# Nanobody substitutions against a virion structural protein

The target, a virion structural protein (possibly a single domain of it): MTTVFVCNDFIVADRVLTRGDETIHTDFQKLHVNRDKTIAIAVVGNVNFRNHHKTAADHFFKVVEQRYVGIPEPVLSKNDVSVLGDLQLYVLTALDVFVITRDQNVQWVADGQVEGAGTGFPLACAAYSLGAKPEHIIPLTAKIDPMSSRTFNIVYRNELKRIALRK

The starting nanobody, numbered sequentially rather than by an antibody scheme: EVQLVESGGGLVQPGGSLRLSCAASGSLTGVITQAWYRQAPGKGRELVAGITSGGIIKYADSVKGRFTISRDNAKNTLYLQMNSLRPEDTAVYYCAFVLLSPSGSSARFYWGQGTLVTVSS

In silico complex, binder last:
């Protein structure tokens, strides 16, 4: 586990992948943005196969898009659950912030609530609550948490385009 | 669930002092930060001072040396002593407690209703 921090305004994630207290990768992309720049997804959790994080992000970009184009599917399909595995997804769109949990629920992030993962998350919360700028959260956390990196990805909600409705 | 109630605001002349209090009710298990924010008319809410559960204190640059944050854990009360007040300190002051979930995967900001401080000659 590493550091992922999500609030209503942005997602930020470091670039370290760990298993227990062992670092597996030091330049790993957890935070993904789709081609149209309408959805950001941070992926955490235990992988079942190589590239599982990327595969899950790519799959769930489509699942999230369907929510906004008039195809109601409020429940994860059998295939969605299979792709999810033990992963947890933090989703940011222009309109919504929510978590697709590893126990297969969709959990909305309300105003004034923060969500995240990793050994650095409590430190990220403290930094944020003491007024740290979004781009400083991961560097400040990494000074204290050896399981987190100084390098990071960030996506601001206001940088995302609205998902286009097509009839 | 945590409820926060601020008190101690009012009208004061420049150079004066006020002491704000924030009384918390409910369980504070998991608290990681207790802080004062303020919001002036037409502006965003900004940090004034904060204290972590481990005792690390941070002040906004604009209030250093004039304001002192403190707490009384036995009374579940957070304080802000404001000295040498200036007209630019005029704002609604909010207390906030940030509590980490038992799993450590989420946190929630609890806010009080705010107390108005007006610094005017």
């Amino acid at each position: 586990m590493t550091t992922v921090f999500v609030c209503n305004d942005f997602i930020v994630a470091d670039r370290v992948l760990t298993r227990g207290d062992e670092t597996i990768h030091t330049d790993f992309q957890k935070l993904h943005v789709n081609r149209d720049k309408t959805i950001a997804i941070a992926v955490v959790g235990n992988v079942n196969f190589r590239n599982h994080h990327k595969t899950a992000a790519d799959h769930f970009f489509k699942v999230v898009e369907q929510r906004y184009v008039g195809i109601p599917e409020p429940v994860l399909s059998k295939n969605d659950v299979s792709v999810l595995g033990d992963l947890q997804l933090y989703v940011l769109t222009a309109l919504d912030v929510f978590v697709i949990t590893r126990d297969q629920n969709v959990q909305w992030v309300a105003d004034g609530q923060v969500e995240g993962a990793g050994t650095g998350f409590p430190l990220a919360c403290a930094a944020y609550s003491l007024g740290a700028k979004p781009e400083h959260i991961i560097p400040l956390t990494a000074k204290i948490d050896p399981m987190s990196s100084r390098t990071f990805n960030i996506v601001y909600r206001n940088e995302l385009k609205r998902i286009a409705l097509r009839k | 669930e945590v409820q926060l109630v601020e008190s101690g605001g009012g009208l004061v002349q420049p150079g004066g002092s006020l002491r704000l209090s924030c009384a918390a009710s409910g369980s504070l298990t998991g608290v990681i930060t207790q802080a004062w924010y303020r919001q002036a008319p037409g502006k965003g809410r900004e940090l004034v001072a904060g204290i972590t559960s481990g005792g690390i204190i941070k002040y906004a640059d604009s209030v250093k040396g004039r304001f002192t944050i403190s707490r009384d854990n036995a009374k579940n009360t957070l304080y802000l002593q404001m000295n040498s007040l200036r007209p630019e300190d005029t704002a609604v002051y909010y207390c906030a407690f940030v509590l980490l979930s038992p799993s450590g995967s989420s946190a929630r900001f609890y806010w009080g209703q705010g107390t108005l401080v007006t610094v005017s000659s």

All structures and binding effects described here were computed, and none were measured.

## CDR1 and CDR2 near the target's Leu130

Introduced into the binder's CDR2, valine in place of Ile51 gave a predicted affinity that was essentially conserved. The isoleucine only grazed the target's Leu130, and the valine did the same. Removing a methyl group so far from the centre of the interface apparently mattered little, and the starting design remained the baseline.

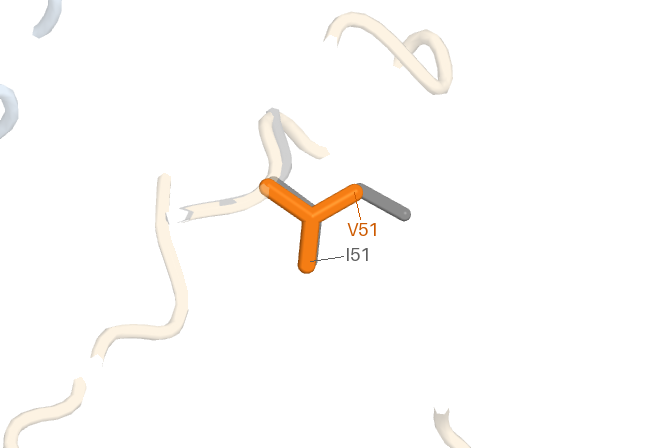
Valine in place of binder Ile51, with the old side chain gray and the new one orange; target residues are blue in the close-ups, but none is near enough to be drawn here. In every panel, a dashed line is a polar contact in that particular model; a bond that most other predictions lack is treated as absent in the text.

Phenylalanine in place of Thr33, in CDR1, was assessed next, and the binder was predicted to underperform the baseline by a wide margin. The threonine had hydrogen-bonded to the target's Ser129 and rested against both Ser129 and Leu130. The variant could not be placed reliably on the target. Phenylalanine has no hydroxyl to offer, and its ring was probably too large for a position so close to the helix. Thr33 was kept.

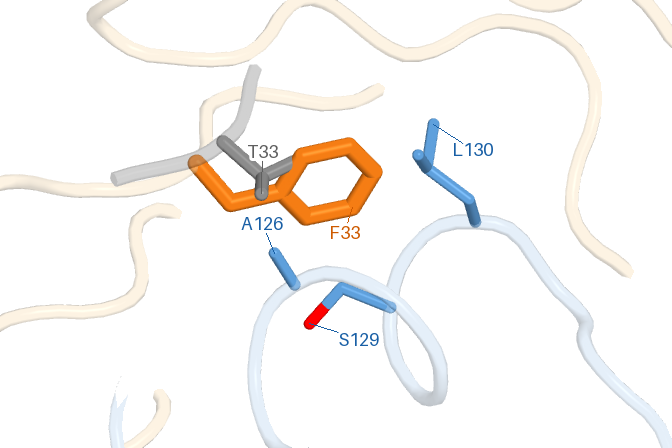
Phenylalanine in place of binder Thr33, with target Ala126, Ser129 and Leu130.

## CDR3 between the target's strand and helix

Per the model, arginine in place of Ala107 probably impaired recognition of the target severely. The alanine had been hydrogen-bonded, main chain to main chain, with Val114 in a target strand. No dependable binding geometry emerged for the variant. Arginine has the same backbone groups, so the likely difficulty was fitting a long, charged side chain into the largely nonpolar space between that strand and the neighbouring helix. The substitution was dropped.

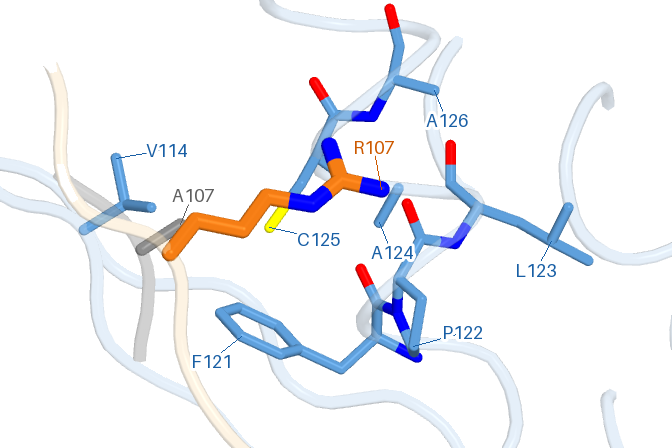
Arginine in place of binder Ala107, laid onto the earlier design's pose, with target Val114 and the stretch from Phe121 to Ala126.

The predicted outcome of asparagine in place of Leu100 was a loss of binding to the target. The leucine had lain against the target's Phe121 and Pro122, whereas the variant's position on the target was uncertain. Asparagine is close to leucine in size, but its amide needs hydrogen-bond partners that these two rings supply poorly. This suggested that the position needed hydrophobic character, and the baseline was unchanged.

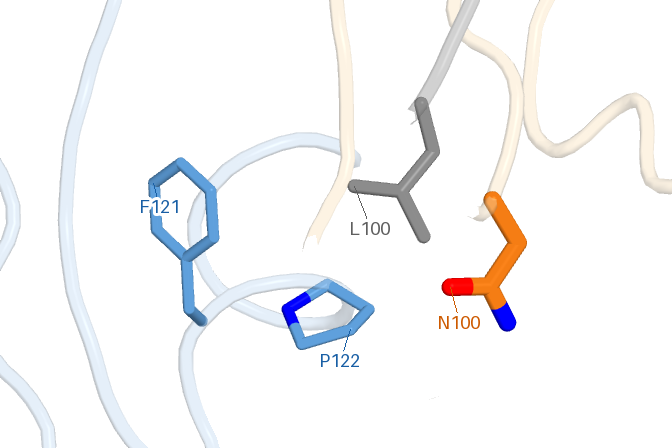
Asparagine in place of binder Leu100, with target Phe121 and Pro122.

Methionine in place of Leu100, introduced into the same baseline, gave an improved predicted affinity. It preserved the contacts with the target's Phe121 and Pro122 and also reached Cys125. Methionine is hydrophobic like leucine but longer and unbranched, which plausibly let it cover more of the helix's nonpolar face. The Met100 design became the baseline.

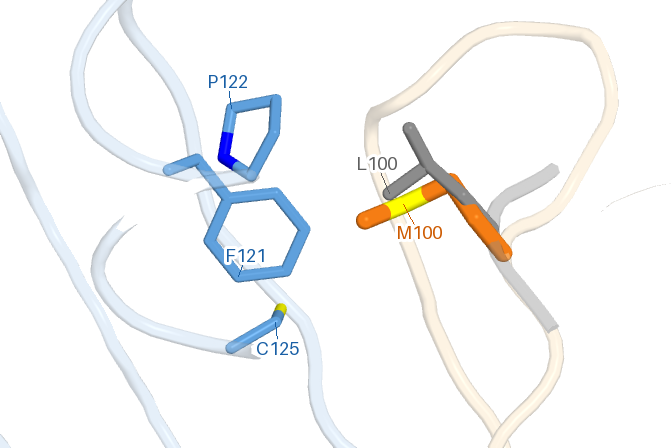
Methionine in place of binder Leu100, with target Phe121, Pro122 and Cys125.

The next step assessed histidine in place of Ser105, and the binder was predicted to perform like the baseline. Both residues made the same main-chain hydrogen bond with the target's Gly116, an interaction that needs no particular side chain. The binder's adjacent Ser106 picked up hydrogen bonds to the target's Glu115 and the backbone of Val114, without an evident overall benefit. Ser105 stayed.

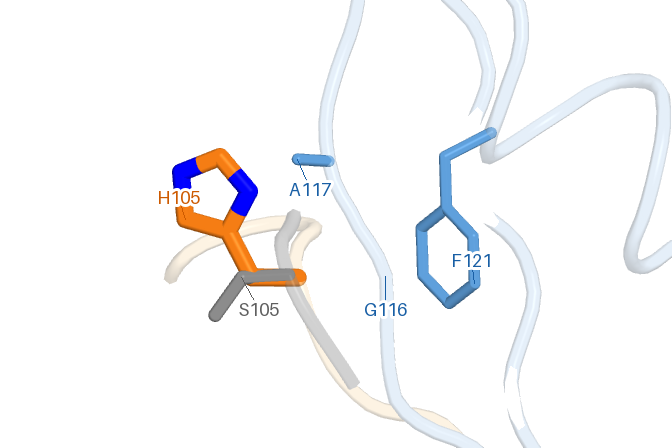
Histidine in place of binder Ser105, with target Gly116, Ala117 and Phe121.

According to the model, tyrosine in place of Val98 probably impaired recognition to a large degree. The valine had touched the target's Ser129. The tyrosine added Cys125, and the binder's Ile32 gained contact with target Ala126. However, the binder's Phe109 lost both its main-chain hydrogen bond with target Gly112 and its contact with Tyr128. The rigid ring may have won its own contacts by crowding Phe109 out of position, and it was not carried forward.

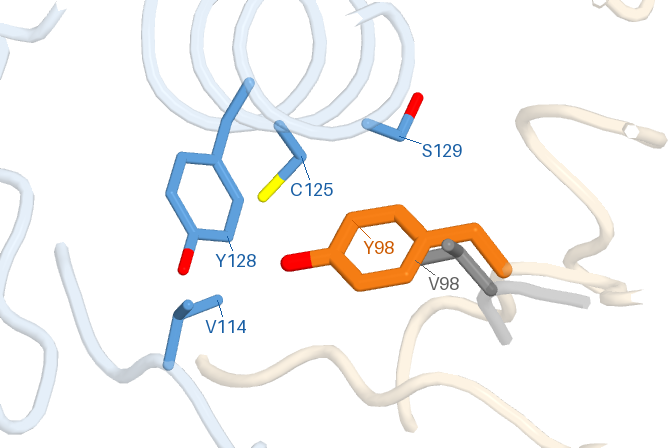
Tyrosine in place of binder Val98, with target Val114, Cys125, Tyr128 and Ser129.

## CDR2 at the end of the target's helix

For leucine in place of Lys58, the computed outcome was a loss of binding. Each side chain made only glancing contact with the target's Leu130, and the binder's Thr33 gained a contact with target Ala126, so the contacts did not explain the decline. A charged residue may simply suit this peripheral position better than a hydrophobic one that finds little to bury itself against. Lys58 was retained.

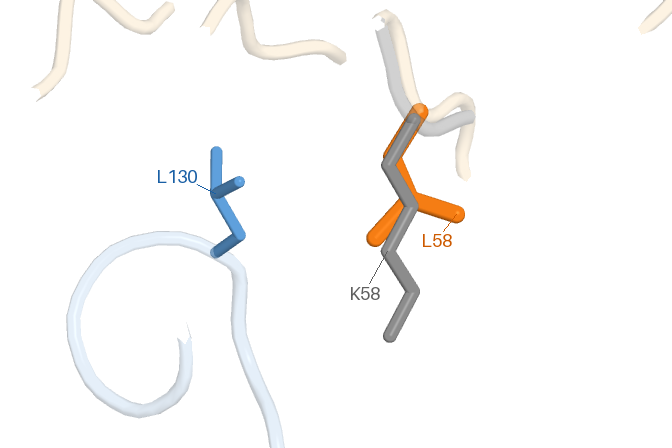
Leucine in place of binder Lys58, with target Leu130.

Introduced into the binder, serine in place of Gly50 left the predicted affinity badly compromised. The glycine had only just met the target's Leu130, yet the serine variant yielded no trustworthy model of the complex. Glycine may have been valuable for the room it left, either for Leu130 or for the surrounding binder side chains. A residue with little contact is not necessarily free to change, and Gly50 stayed.

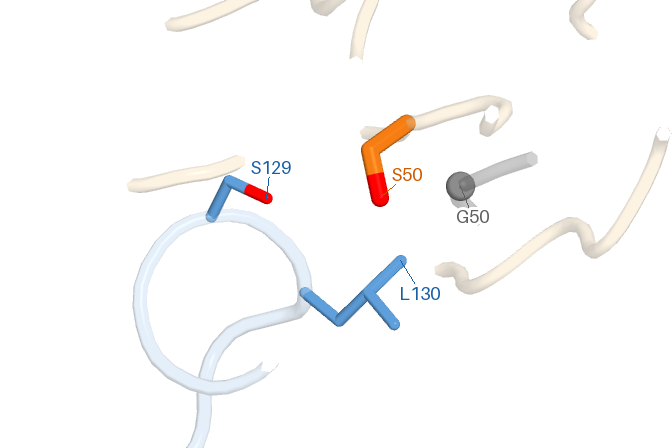
Serine in place of binder Gly50, with target Ser129 and Leu130.

## CDR3 around the target's Val114, Cys125 and Tyr128

When leucine in place of Phe109 was assessed, the binder outperformed the baseline in the prediction. The phenylalanine had contacted the target's Tyr128 and Ser129 and made a main-chain hydrogen bond with Gly112. The leucine sat against Val114 and Tyr128, and that bond was absent from this model.

Contacts also changed elsewhere. The binder's Ile32 moved from target Cys125 to Pro122, its Thr33 traded packing against Ser129 for Ala126, its Val98 left Ser129, and its Tyr37 gained a hydrogen bond to the backbone of target Tyr128. The smaller hydrophobic side chain may have fitted better between strand and helix, though the gain could not be tied to any one contact. Leu109 joined Met100 in the baseline.

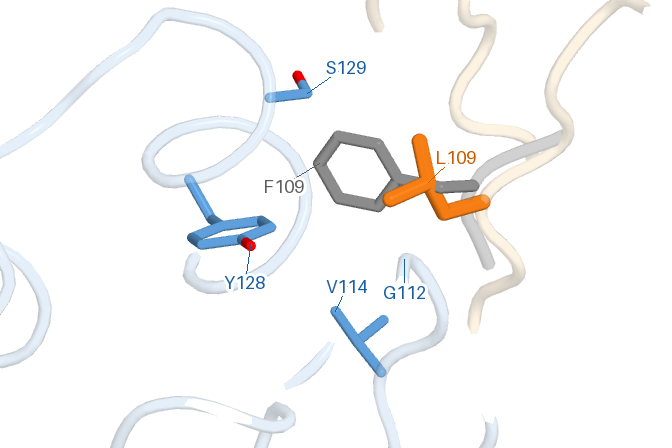
Leucine in place of binder Phe109, with the old binder laid onto the new pose and target Gly112, Val114, Tyr128 and Ser129 drawn.

Per the model, tyrosine in place of Ala107 probably did major harm to recognition of the target. In this baseline the alanine was tucked against the target's Pro122 and Cys125, while the tyrosine variant found no convincing placement. Since an uncharged aromatic residue fared as poorly as arginine had, size rather than charge seemed the common problem. Ala107 was kept.

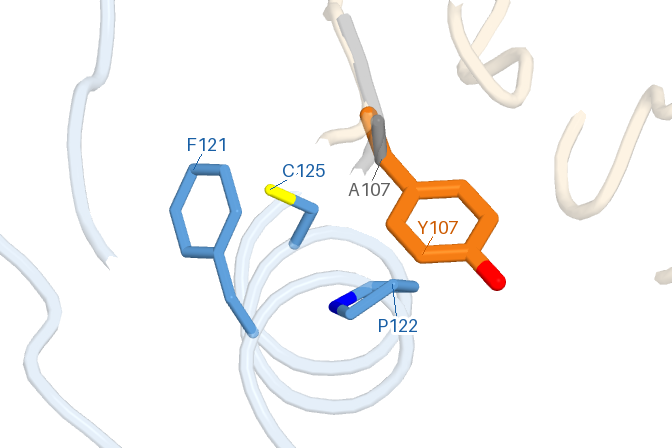
Tyrosine in place of binder Ala107, laid onto the earlier design's pose, with target Phe121, Pro122 and Cys125.

The modelled outcome of methionine in place of Val98 was a gain in binding to the target. By this stage the valine touched only the target's Cys125, whereas the methionine spanned Val114, Cys125, Tyr128 and Ser129. The pose shifted as well. The binder's Ile32 returned from target Pro122 to Cys125, and its Met100 regained Phe121. Its Tyr37 exchanged a hydrogen bond to the backbone of target Tyr128 for one to that of Gly131, and stopped packing against Ser129.

A slim, flexible chain could presumably fill space that valine left empty without forcing its neighbours aside as tyrosine appeared to. That comparison was imperfect, because tyrosine had been tried beside Phe109 and methionine beside Leu109. Met98 was added to the baseline.

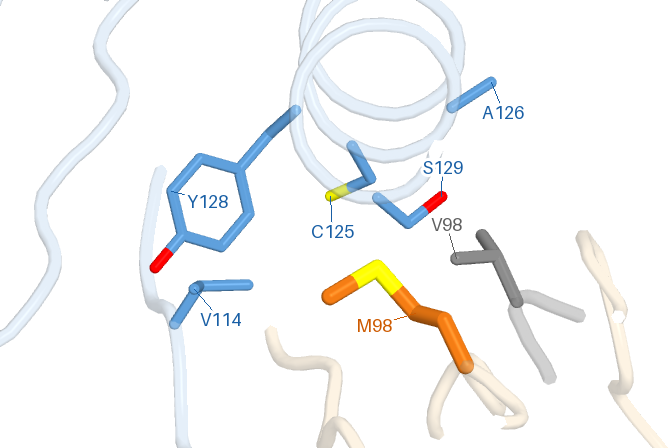
Methionine in place of binder Val98, with target Val114, Cys125, Ala126, Tyr128 and Ser129.

## The binder's loops along the target's strand and at Cys125

Introduced into CDR3, lysine in place of Ser106 gave a largely conserved predicted affinity. The serine had hydrogen-bonded to the target's Glu115 and the backbone of Val114. The lysine instead lay along Glu115 and hydrogen-bonded to target Gln107, with no salt bridge despite the nearby acid. One set of polar contacts seemed to offset the other, and Ser106 remained.

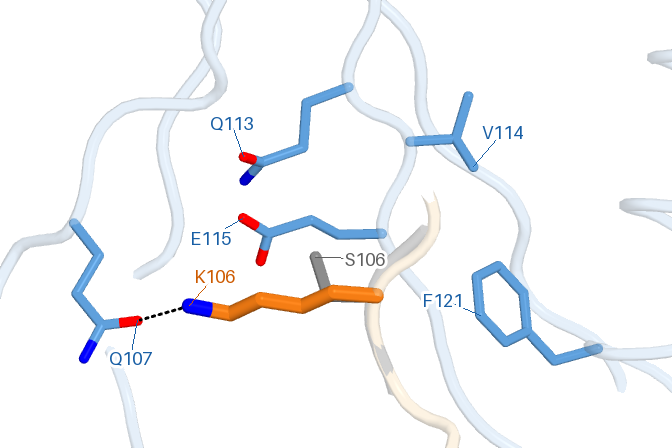
Lysine in place of binder Ser106, with target Gln107, Gln113, Val114, Glu115 and Phe121.

Aspartate in place of Ser105 was then assessed, and the binder was expected to perform about as well as the baseline. The main-chain hydrogen bond with the target's Gly116 survived, and bringing a negative charge near target Glu115 carried no clear penalty. Together with the histidine result, this suggested that the position contributed mainly through its backbone. The baseline kept serine.

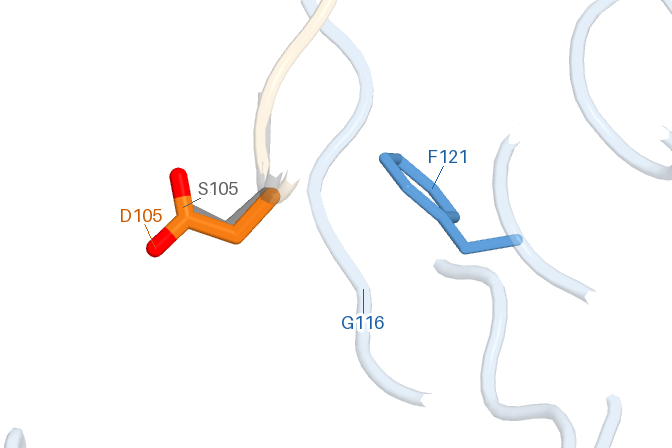
Aspartate in place of binder Ser105, with target Gly116 and Phe121.

In the model, glutamate in place of Arg108 probably impaired recognition. The arginine had brushed the target from Ala110 to Gln113, including the acidic Asp111, while the glutamate brushed only Gly112 and Gln113. The binder's Ser106 also lost its hydrogen bonds to target Val114 and Glu115, and merely rested against the latter. Reversing the charge near Asp111 may have unsettled the loop, although the arginine had formed no salt bridge. Arg108 was retained.

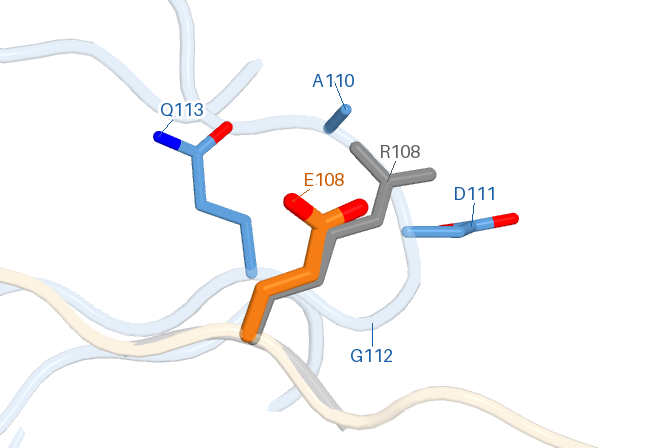
Glutamate in place of binder Arg108, with target Ala110, Asp111, Gly112 and Gln113.

The predicted outcome of leucine in place of Ile32, in CDR1, was no real change in binding. The isoleucine touched the target's Cys125, and the leucine touched both Cys125 and Ala126. The two isomers evidently covered this nonpolar patch about equally well despite the added contact, so Ile32 stayed.

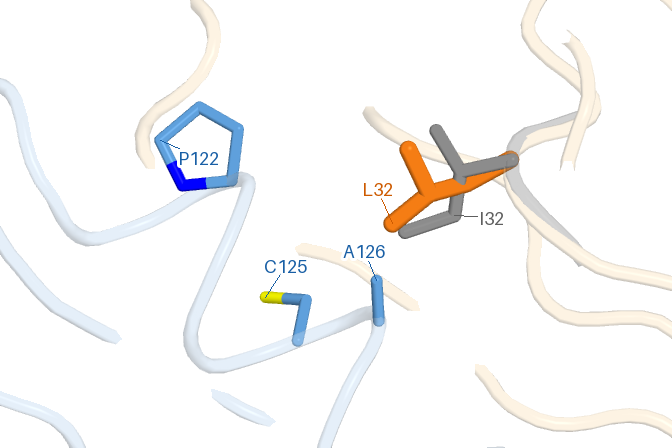
Leucine in place of binder Ile32, with target Pro122, Cys125 and Ala126.

## The resulting design and the target's preferences

The best design overall combined methionine in place of Val98, methionine in place of Leu100 and leucine in place of Phe109: EVQLVESGGGLVQPGGSLRLSCAASGSLTGVITQAWYRQAPGKGRELVAGITSGGIIKYADSVKGRFTISRDNAKNTLYLQMNSLRPEDTAVYYCAFMLMSPSGSSARLYWGQGTLVTVSS

It was predicted to bind far better than the starting nanobody, and its interface was modelled with confidence. In that model, the binder's Leu109 made the main-chain hydrogen bond with target Gly112 that Phe109 had originally made, and its Lys58 hydrogen-bonded to the backbone of target Leu130.

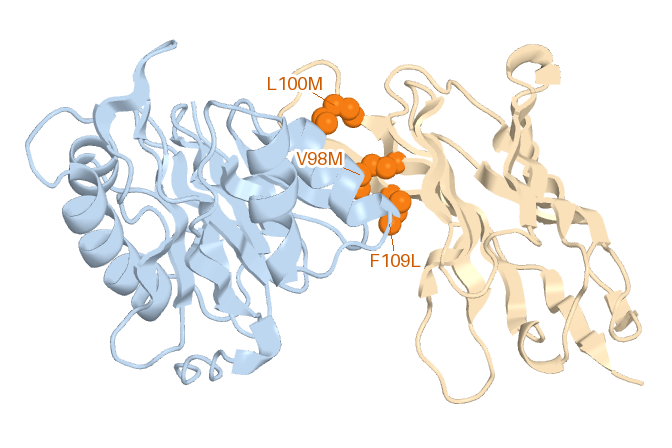
The whole final complex, with the target pale blue, the binder pale orange and the side chains that differ from the start as orange spheres.

The predictions favored flexible, aliphatic-shaped hydrophobic side chains against the target's helix and the adjoining Val114. Methionine suited binder position 100, over target Phe121, Pro122 and Cys125, and position 98, among Val114, Cys125, Tyr128 and Ser129. Leucine was preferred to phenylalanine at binder position 109, and isoleucine or leucine served at 32. Polar asparagine at 100 and bulky tyrosine at 98 were disfavored.

Along the target's strand and adjoining loop, the models favored main-chain pairing of binder positions 105, 107 and 109 with Gly116, Val114 and Gly112. Positions 105 and 106 tolerated the polar and charged residues tried, but 107 appeared to need a side chain as small as alanine's, and 108 did better with arginine than with glutamate.

Around the target's Ser129 and Leu130, the predictions favored a small hydrogen-bonding threonine at binder position 33, glycine at 50 and lysine over leucine at 58, while 51 accepted valine as readily as isoleucine. The framework's Tyr37 and Leu47 also engaged this end of the helix but were never varied. The clearest thing to avoid was added bulk at binder positions 33, 50 and 107, where every enlargement tried brought a large predicted loss of binding.